# Reading a Three-Helix Binder Against SEL1-like Repeat Protein

The target is SEL1-like repeat protein from Escherichia coli.

Target sequence: MKSLNGAGREKASRACYFIGSQYLSGHGVTQNNDLAVAWFYLAAKLGLPEAIEYISGIEKQFSAEMLKPARIEANRINAKHYLVQIPFPELLAESEAEVVVKGAK

Starting design: SLSLGALIRKILEVLLYVVSLTGSADPETDKLFDQAEELAKSEDDSAEEVEKKIKKAERILKKAEKKLKKAKQ

In silico complex, binder last:
Amino acid sequence: MKSLNGAGREKASRACYFIGSQYLSGHGVTQNNDLAVAWFYLAAKLGLPEAIEYISGIEKQFSAEMLKPARIEANRINAKHYLVQIPFPELLAESEAEVVVKGAK
Amino acid sequence: SLSLGALIRKILEVLLYVVSLTGSADPETDKLFDQAEELAKSEDDSAEEVEKKIKKAERILKKAEKKLKKAKQ
Repeated sequence: MKSLNGAGREKASRACYFIGSQYLSGHGVTQNNDLAVAWFYLAAKLGLPEAIEYISGIEKQFSAEMLKPARIEANRINAKHYLVQIPFPELLAESEAEVVVKGAK
Repeated sequence: SLSLGALIRKILEVLLYVVSLTGSADPETDKLFDQAEELAKSEDDSAEEVEKKIKKAERILKKAEKKLKKAKQ
């Protein structure tokens, strides 16, 4: 059963948002903007209004190429937790193959 | 030993796994989410209060892991 309902979806979305906020601020973990946005993507896909608004804003500000690392990370996180359908199916191959590639940016 | 923030993050990730396997949050799982979020709220904790929160977080993590183990059965 891959689809969450009601209270489970709400709690999962808030948990994703909390974890993303930790990576964004670097509180209790090394700051990592790609991981932060990845967790916010998952919160948004689970229906959290705050995350939907945040993601909408950064998608207007940044190109798909700039957001690609975060989208890859969203797929990787989701593969471990099965929270939603594959968030970015078009990036699945890269999400499964690429782990650590320095020099790409 | 993990920091309090790392423990809270771990608890939440385990609980996310539980709800993904079961498709919902039963009352006990919902309580564990609330307890983890409550540990995150206070900013003015003394070192002594943080240490008590770490021990509480470790107990919550054990409960979350037990639920995950049952959900995988």

Every structure and every effect on binding described here is computed: a model's reasonable guess, not a laboratory measurement.

## The middle of helix 1 and its neighbours on helix 2

Problem: The starting design is the first working design. Its Leu12, on helix 1, lies against target Ala15, Phe18 and Ile19, while Thr22, near the end of that helix, has no lasting contact. What do Leu12→Ala and Thr22→Ala do together?

Solution: The pair is expected to reduce affinity, and the working design stays unchanged. Ala12 keeps only Ile19, Ala22 just grazes target Lys2, and the binder's Arg9 loses its hydrogen bond to target Gln22. Probably the smaller alanine fills too little of the nonpolar space.

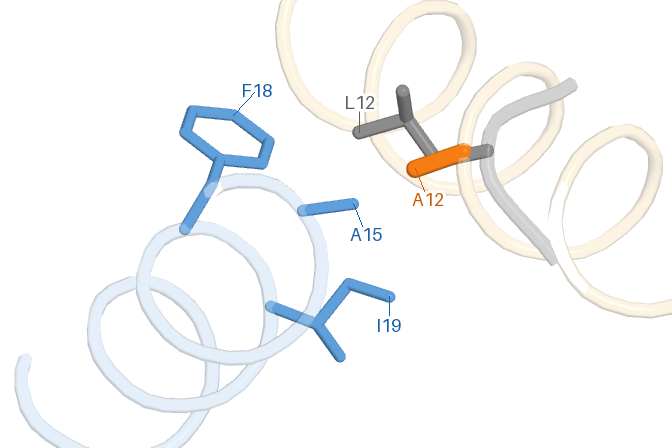
Leu12→Ala beside target Ala15, Phe18 and Ile19, with the old side chain gray, the new one orange and the target's residues blue. In every panel, a dashed line is a polar contact in that particular model; the description keeps to bonds found in a majority of the models.

Problem: Glu13, on helix 1, rests on target Trp39 and His81. One turn along, Leu16 sits among target Ala12, Ala15, Cys16, Trp39 and Leu83. How does the design respond to Glu13→Lys with Leu16→Phe?

Solution: This variant is predicted to be strongly deleterious, so neither mutation is kept. The model no longer places the binder with confidence, so new contacts cannot be read. One possible reason is that phenylalanine is too bulky for the space leucine occupies, but the lysine could equally be at fault.

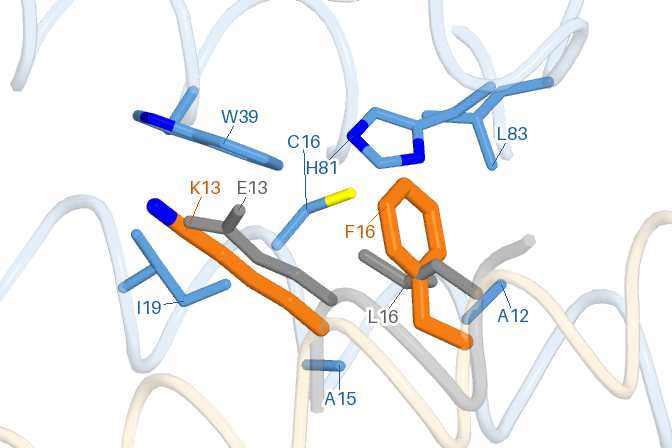
Leu16→Phe and Glu13→Lys near target Ala12, Ala15, Cys16, Trp39 and His81.

Problem: On helix 2, Asp30 lies against target Lys11, and Phe33 covers Lys11 and target Ala15. What follows from Asp30→Met plus Phe33→Leu?

Solution: The predicted effect is negative, and the working design stands. Met30 adds contact with target Ala7, yet Leu33 keeps Lys11 and loses Ala15. A likely reason is that leucine, smaller and not aromatic, covers less of this surface; the loss of a negative charge beside Lys11 may also count.

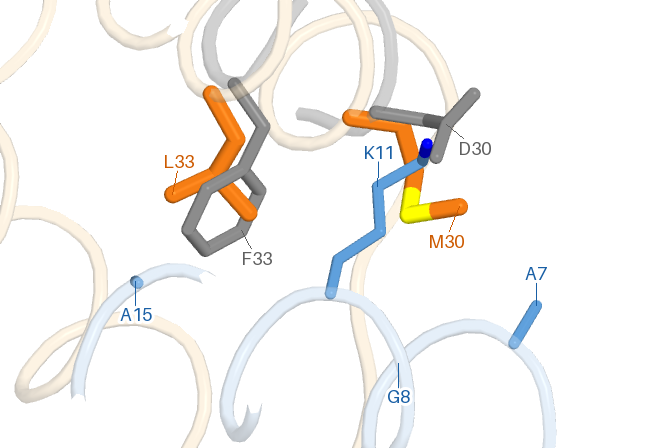
Asp30→Met and Phe33→Leu near target Ala7, Gly8, Lys11 and Ala15.

Problem: Leu16 comes up again, still surrounded by target Ala12, Ala15, Cys16, Trp39 and Leu83. This time the mutation is Leu16→Trp, joined by Asp34→Val on helix 2, where Asp34 forms a salt bridge with target Lys11. What is the result?

Solution: A large reduction in affinity is expected, and both mutations are dropped. Once more the binder has no reliable placement, so its contacts say nothing. Tryptophan's size is a plausible cause, as is the lost charge pairing at position 34; the pair does not separate them.

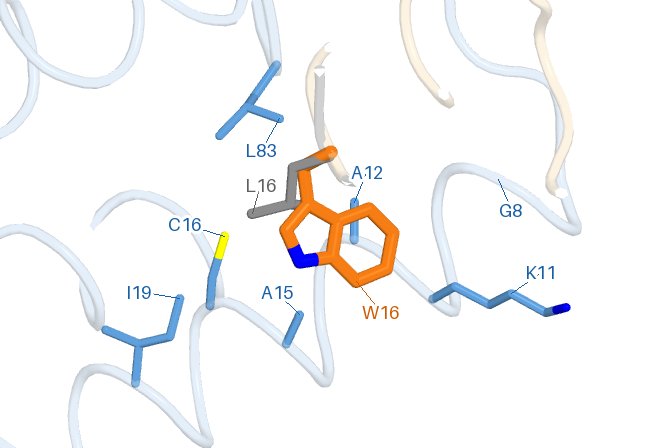
Leu16→Trp near target Ala12, Ala15, Cys16, Ile19 and Leu83.

## The start of helix 1 and the charged positions

Problem: Gly5, early in helix 1, only brushes target Gln22. Lys67, on helix 3, has no steady contact with the target. How do Gly5→Ala and Lys67→Ala fare as a pair?

Solution: They are predicted to be beneficial, and both carry forward into the working design. The backbone of Ala5 now hydrogen-bonds to Gln22, and the residue rests on target His27. Position 67 still touches nothing, so the contacts point towards Ala5, whose extra methyl group may suit this spot, though the two were not tested apart.

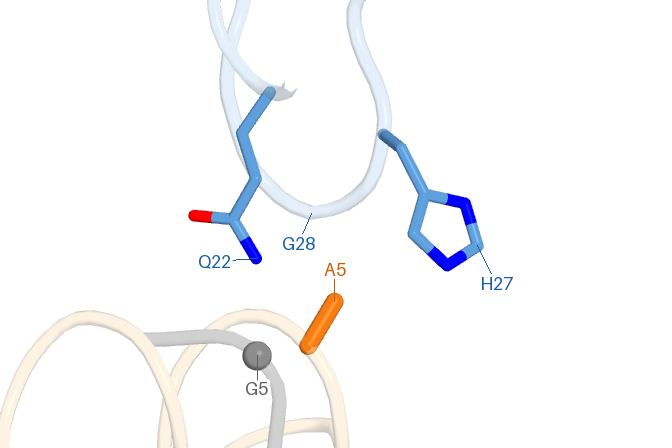
Gly5→Ala near target Gln22, His27 and Gly28.

Problem: In the updated working design, Glu13 makes only loose contact with target Ile19, Trp39 and His81. Glu37, on helix 2, has a salt bridge with target Arg14. What happens with Glu13→Gln and Glu37→Arg?

Solution: Affinity is expected to fall, so the working design keeps both glutamates. Gln13 touches the same residues just as loosely. Arg37, however, places a positive charge near target Lys11 and Arg14, and repulsion there is the likelier explanation.

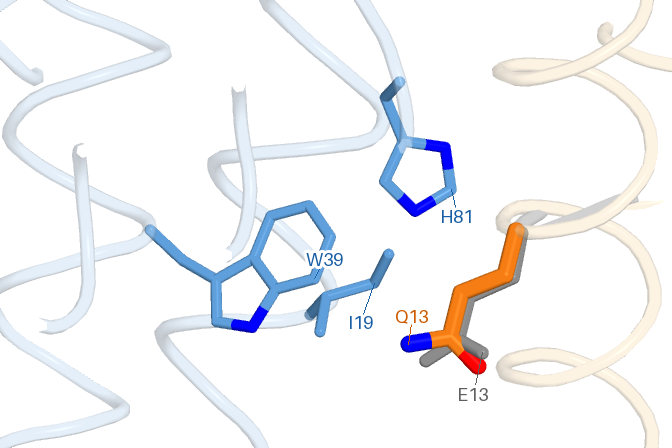
Glu13→Gln near target Ile19, Trp39 and His81.

Problem: Ala5 now has its backbone hydrogen bond to target Gln22 and its contact with His27, and Asp34 still pairs with target Lys11. What do Ala5→Ser and Asp34→Gln change?

Solution: The predicted effect is negative; Ala5 and Asp34 remain. Ser5 merely skims Gln22, His27 and Gly28, without the steady hydrogen bond, and Gln34 has little contact with Lys11. Glutamine is polar but uncharged, so it cannot replace the salt bridge, which probably accounts for part of the loss.

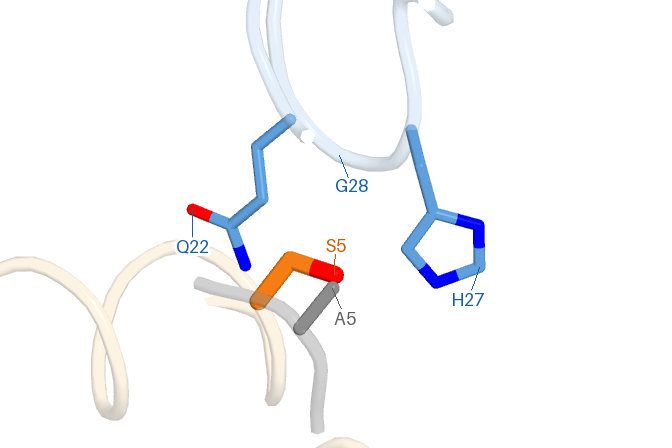
Ala5→Ser near target Gln22, His27 and Gly28.

## Along helix 1, from its middle to both ends

Problem: Leu16 sits among target Ala12, Ala15, Cys16, Trp39, His81 and Leu83. On helix 2, Ala40 lies against target Phe18. What is the effect of Leu16→Ile with Ala40→Asp?

Solution: The variant is predicted to be neutral, and the working design is left as it was. Ile16 holds on to Ala15, His81 and Leu83 but gives up the others; Asp40 stays against Phe18, and the binder's Val19 picks up target Gly8. Isoleucine matches leucine in size and polarity, which may be why little changes.

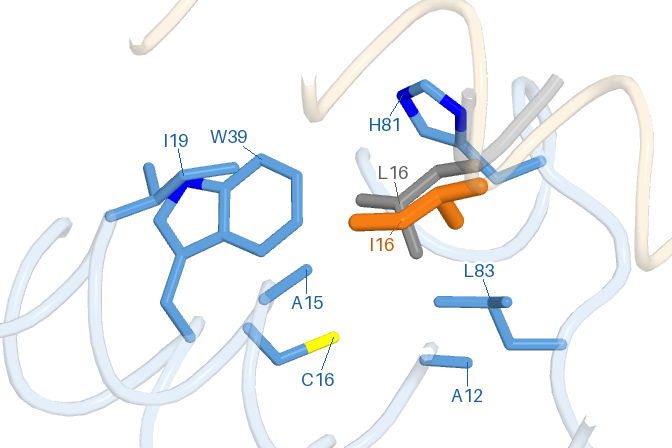
Leu16→Ile near target Ala12, Ala15, Cys16, Trp39, His81 and Leu83.

Problem: Leu21, near the end of helix 1, scarcely meets target Lys2. What does Leu21→Ile do on its own?

Solution: Essentially no change in affinity is expected, and Leu21 is retained. Ile21 has no steady target contact. With so little interaction to begin with, and two nonpolar side chains of equal size, a flat result is unsurprising.

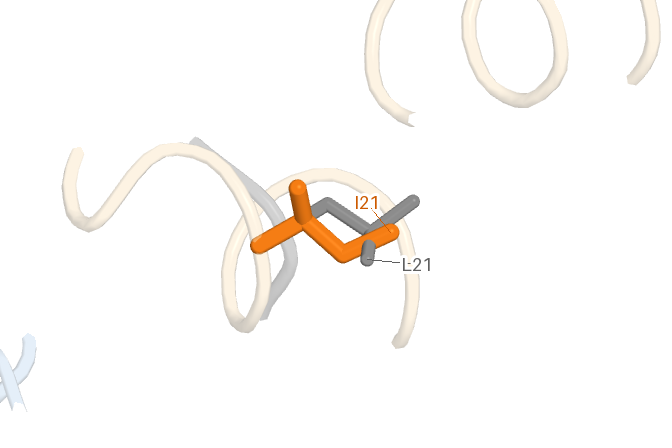
Leu21→Ile, with no target residue close enough to be drawn.

Problem: Ile8, on helix 1, rests on target Phe18. Next to it, Arg9 lies against target Ile19, Gln22 and Val29, and its side chain hydrogen-bonds to Gln22 and to the backbone of Gly28. How does the design take Ile8→Val and Arg9→Ser?

Solution: The pair is predicted to be deleterious, so Ile8 and Arg9 stay. Val8 keeps Phe18, but Ser9 only grazes Phe18, Ile19 and Gln22, and the backbone bond from Ala5 to Gln22 disappears too. Serine is probably too small to stand in for arginine here.

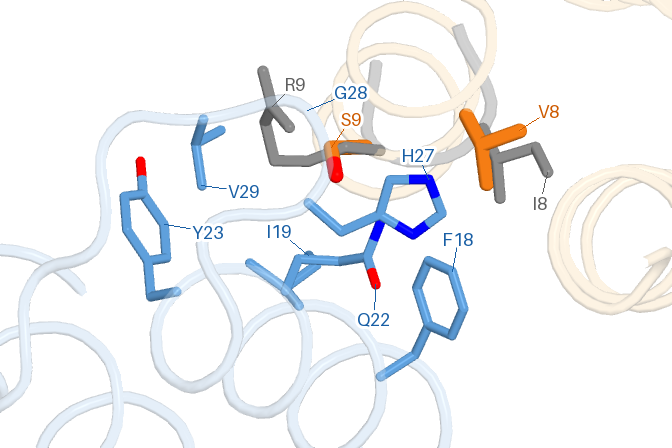
Arg9→Ser and Ile8→Val near target Phe18, Ile19, Gln22, Gly28 and Val29.

## Helix 1, the loop after it and the acids of helix 2

Problem: Glu13 is still only loosely in touch with target Ile19, Trp39 and His81. What does Glu13→Leu do when made alone?

Solution: It is expected to enhance affinity, and Leu13 joins the working design. The new side chain settles against Ile19 and Trp39. As the only mutation, it can take the credit: a nonpolar leucine probably suits these largely nonpolar neighbours better than a charged glutamate.

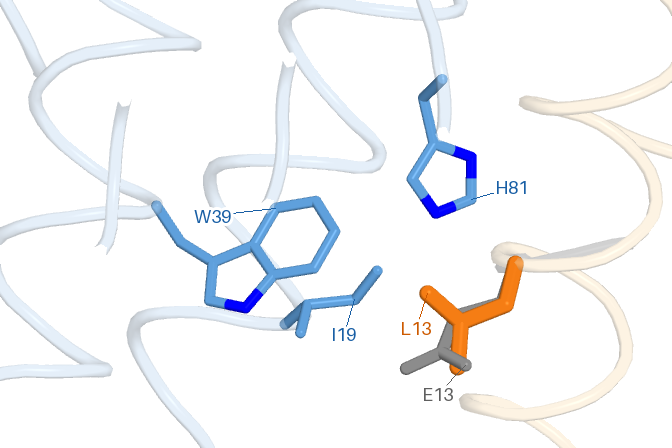
Glu13→Leu near target Ile19, Trp39 and His81.

Problem: Arg9 contacts target Ile19, Gln22 and Val29, with side-chain hydrogen bonds to Gln22 and the backbone of Gly28. Gly23, in the loop after helix 1, shares a backbone-to-backbone hydrogen bond with target Asn5. Where do Arg9→Tyr and Gly23→Trp lead?

Solution: No clear shift in affinity is predicted, and neither mutation is adopted. Tyr9 rests on Ile19, Tyr23 and Val29 and hydrogen-bonds to target Tyr23. Trp23 covers target Lys2, Ser3 and Leu4 while keeping the Asn5 bond. Elsewhere, the binder's Tyr17 gains His81 and Leu13 loses Ile19. Gains and losses may roughly cancel.

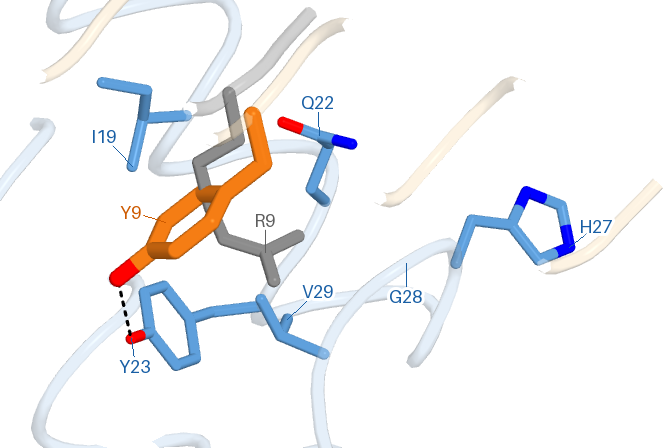
Arg9→Tyr near target Ile19, Gln22, Tyr23, Gly28 and Val29.

Problem: Tyr17, on helix 1, has only slight contact with target Lys80 and His81. Asp30, on helix 2, forms a salt bridge with target Lys11. What comes of Tyr17→Lys with Asp30→Glu?

Solution: The predicted effect is positive, and both mutations enter the working design. The side chain of Lys17 hydrogen-bonds to the backbone of Lys80, and Glu30 lies against target Ala7 and Lys11. Glutamate keeps the negative charge near Lys11 while being longer, which may help, but the two contributions cannot be separated.

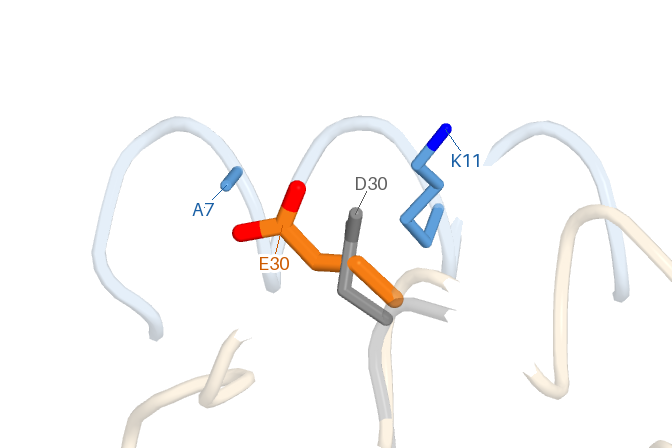
Asp30→Glu near target Ala7 and Lys11.

Problem: Leu12 is in contact with target Ala15, Phe18 and Ile19, and Asp34 has its salt bridge with target Lys11. What do Leu12→Glu and Asp34→Val do?

Solution: Affinity is expected to drop, and the working design is unaltered. Glu12 meets the same target residues as leucine did, whereas Val34 hardly reaches Lys11. The likely trouble is a charge set against nonpolar side chains at one position and a charge pairing lost at the other.

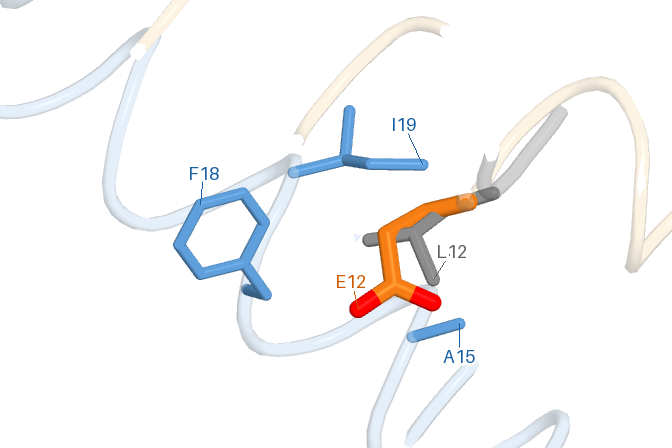
Leu12→Glu near target Ala15, Phe18 and Ile19.

## Where both helices and their loop face the target

Problem: Lys17 now hydrogen-bonds to the backbone of target Lys80, and Phe33 covers target Lys11 and Ala15. What is the consequence of Lys17→Leu and Phe33→Asp?

Solution: A severe loss of affinity is predicted, so both residues stay. Leu17 leans on target His81 without the hydrogen bond, and Asp33 keeps Lys11 but not Ala15. Val19 gains target Gly8, while Glu30 loses Ala7. Aspartate probably cannot replace the broad, aromatic surface of phenylalanine.

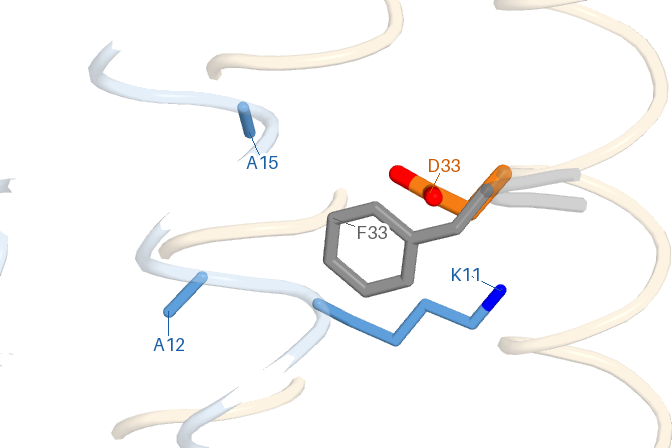
Phe33→Asp near target Lys11, Ala12 and Ala15.

Problem: Arg9 still holds target Gln22 and the backbone of Gly28 by hydrogen bonds, and Phe33 still covers target Lys11 and Ala15. How does the design cope with Arg9→Ala and Phe33→Ala?

Solution: This variant is expected to be highly deleterious and is set aside. The binder's placement becomes too uncertain to interpret. Both mutations strip away large side chains, and the small alanines presumably leave too little to hold the interface together.

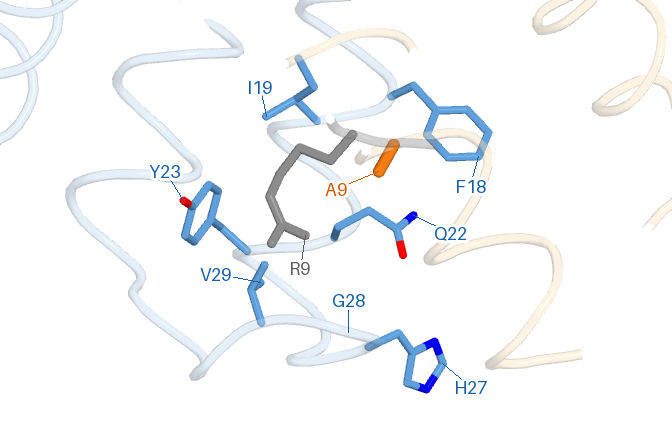
Arg9→Ala near target Phe18, Ile19, Gln22, Gly28 and Val29.

Problem: Leu12 touches target Ala15, Phe18 and Ile19; Lys17 bonds to the backbone of target Lys80. What do Leu12→Val and Lys17→Ile bring?

Solution: The predicted effect is strongly negative, and the working design holds. Val12 loses Phe18, Ile17 trades its hydrogen bond for contact with His81, and Leu16 loses target Cys16. Valine's smaller size and isoleucine's inability to hydrogen-bond through its side chain fit the direction, though perhaps not the full size, of the drop.

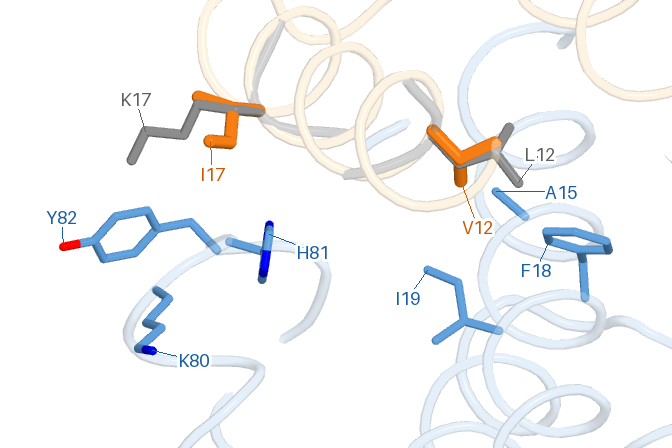
Leu12→Val and Lys17→Ile near target Ala15, Phe18, Ile19, Lys80 and His81.

Problem: Ser20, late in helix 1, rests on target His81, and its side chain hydrogen-bonds to that residue's backbone. Phe33 remains over target Lys11 and Ala15. What follows from Ser20→Phe and Phe33→His?

Solution: Affinity is predicted to fall sharply; neither mutation is kept. Phe20 reaches target Leu4, Ala12, Leu46 and Leu83 but gives up His81, and His33 retains Lys11 and Ala15. Val19 gains Gly8, Lys17 loses its bond to Lys80, and Glu30 loses Ala7. The new nonpolar contacts apparently do not repay the lost polar ones.

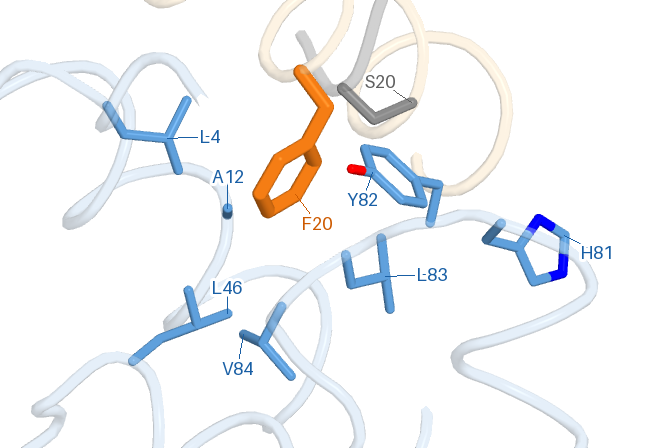
Ser20→Phe near target Leu4, Ala12, Leu46, His81 and Leu83.

Problem: Ala25, in the loop between helices 1 and 2, lightly touches target Asn5 and Gly8, and Glu37 pairs with target Arg14. What do Ala25→Ile and Glu37→Val do?

Solution: The pair is expected to reduce affinity, and the working design is unchanged. Ile25 gains target Ala7, Gly8 and Lys11, but Val37 has no steady contact. Leu16 also loses Cys16, and Glu30 loses Ala7. Losing the salt bridge to Arg14 may outweigh the added nonpolar contact.

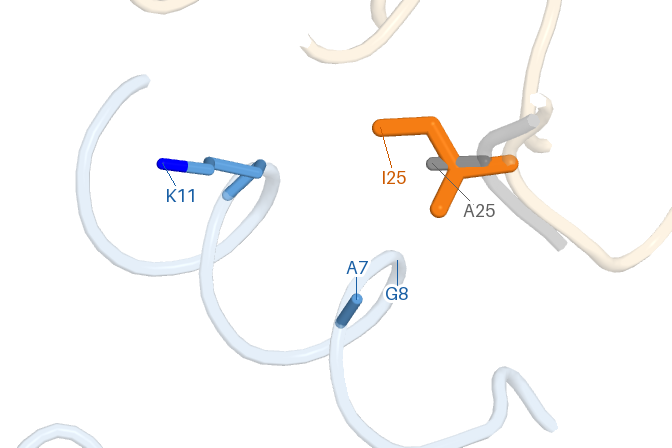
Ala25→Ile near target Ala7, Gly8 and Lys11.

The overall best is therefore the working design with Gly5→Ala, Glu13→Leu, Tyr17→Lys, Asp30→Glu and Lys67→Ala. Its predicted improvement over the starting design is large.

Final design: SLSLAALIRKILLVLLKVVSLTGSADPETEKLFDQAEELAKSEDDSAEEVEKKIKKAERILKKAEKALKKAKQ

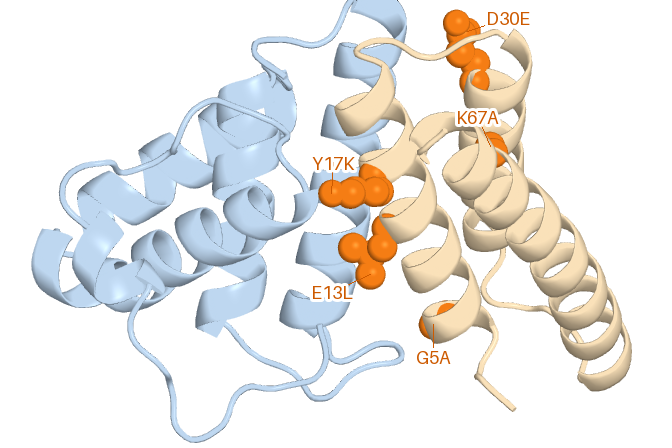
The whole final complex, with the target pale blue, the binder pale orange and the side chains that differ from the start shown as orange spheres.

## What this target wants from a binder

The predictions favor a nonpolar stripe on helix 1. Leucine at 13 has the clearest support, having been tested alone. Leucine also looks best at 12, where alanine, valine and glutamate all came with losses, and at 16, where isoleucine was tolerated but phenylalanine and tryptophan accompanied large ones. On helix 2, phenylalanine at 33 appears important: every replacement coincided with a decline.

Around that stripe, polar groups need matching partners. Arginine at 9 suits target Gln22 and Gly28, although tyrosine was tolerated alongside another mutation. Lysine at 17 and serine at 20 can each bond to the target's backbone. Acids at 30, 34 and 37 suit the positive charges of target Lys11 and Arg14. Alanine at 5 is preferred to glycine or serine.

What to avoid, on these predictions, is shrinking or charging position 12, bulky aromatics at 16, and removing or reversing the acids that face Lys11 and Arg14. Most of these lessons come from paired mutations, so they are leanings rather than rules.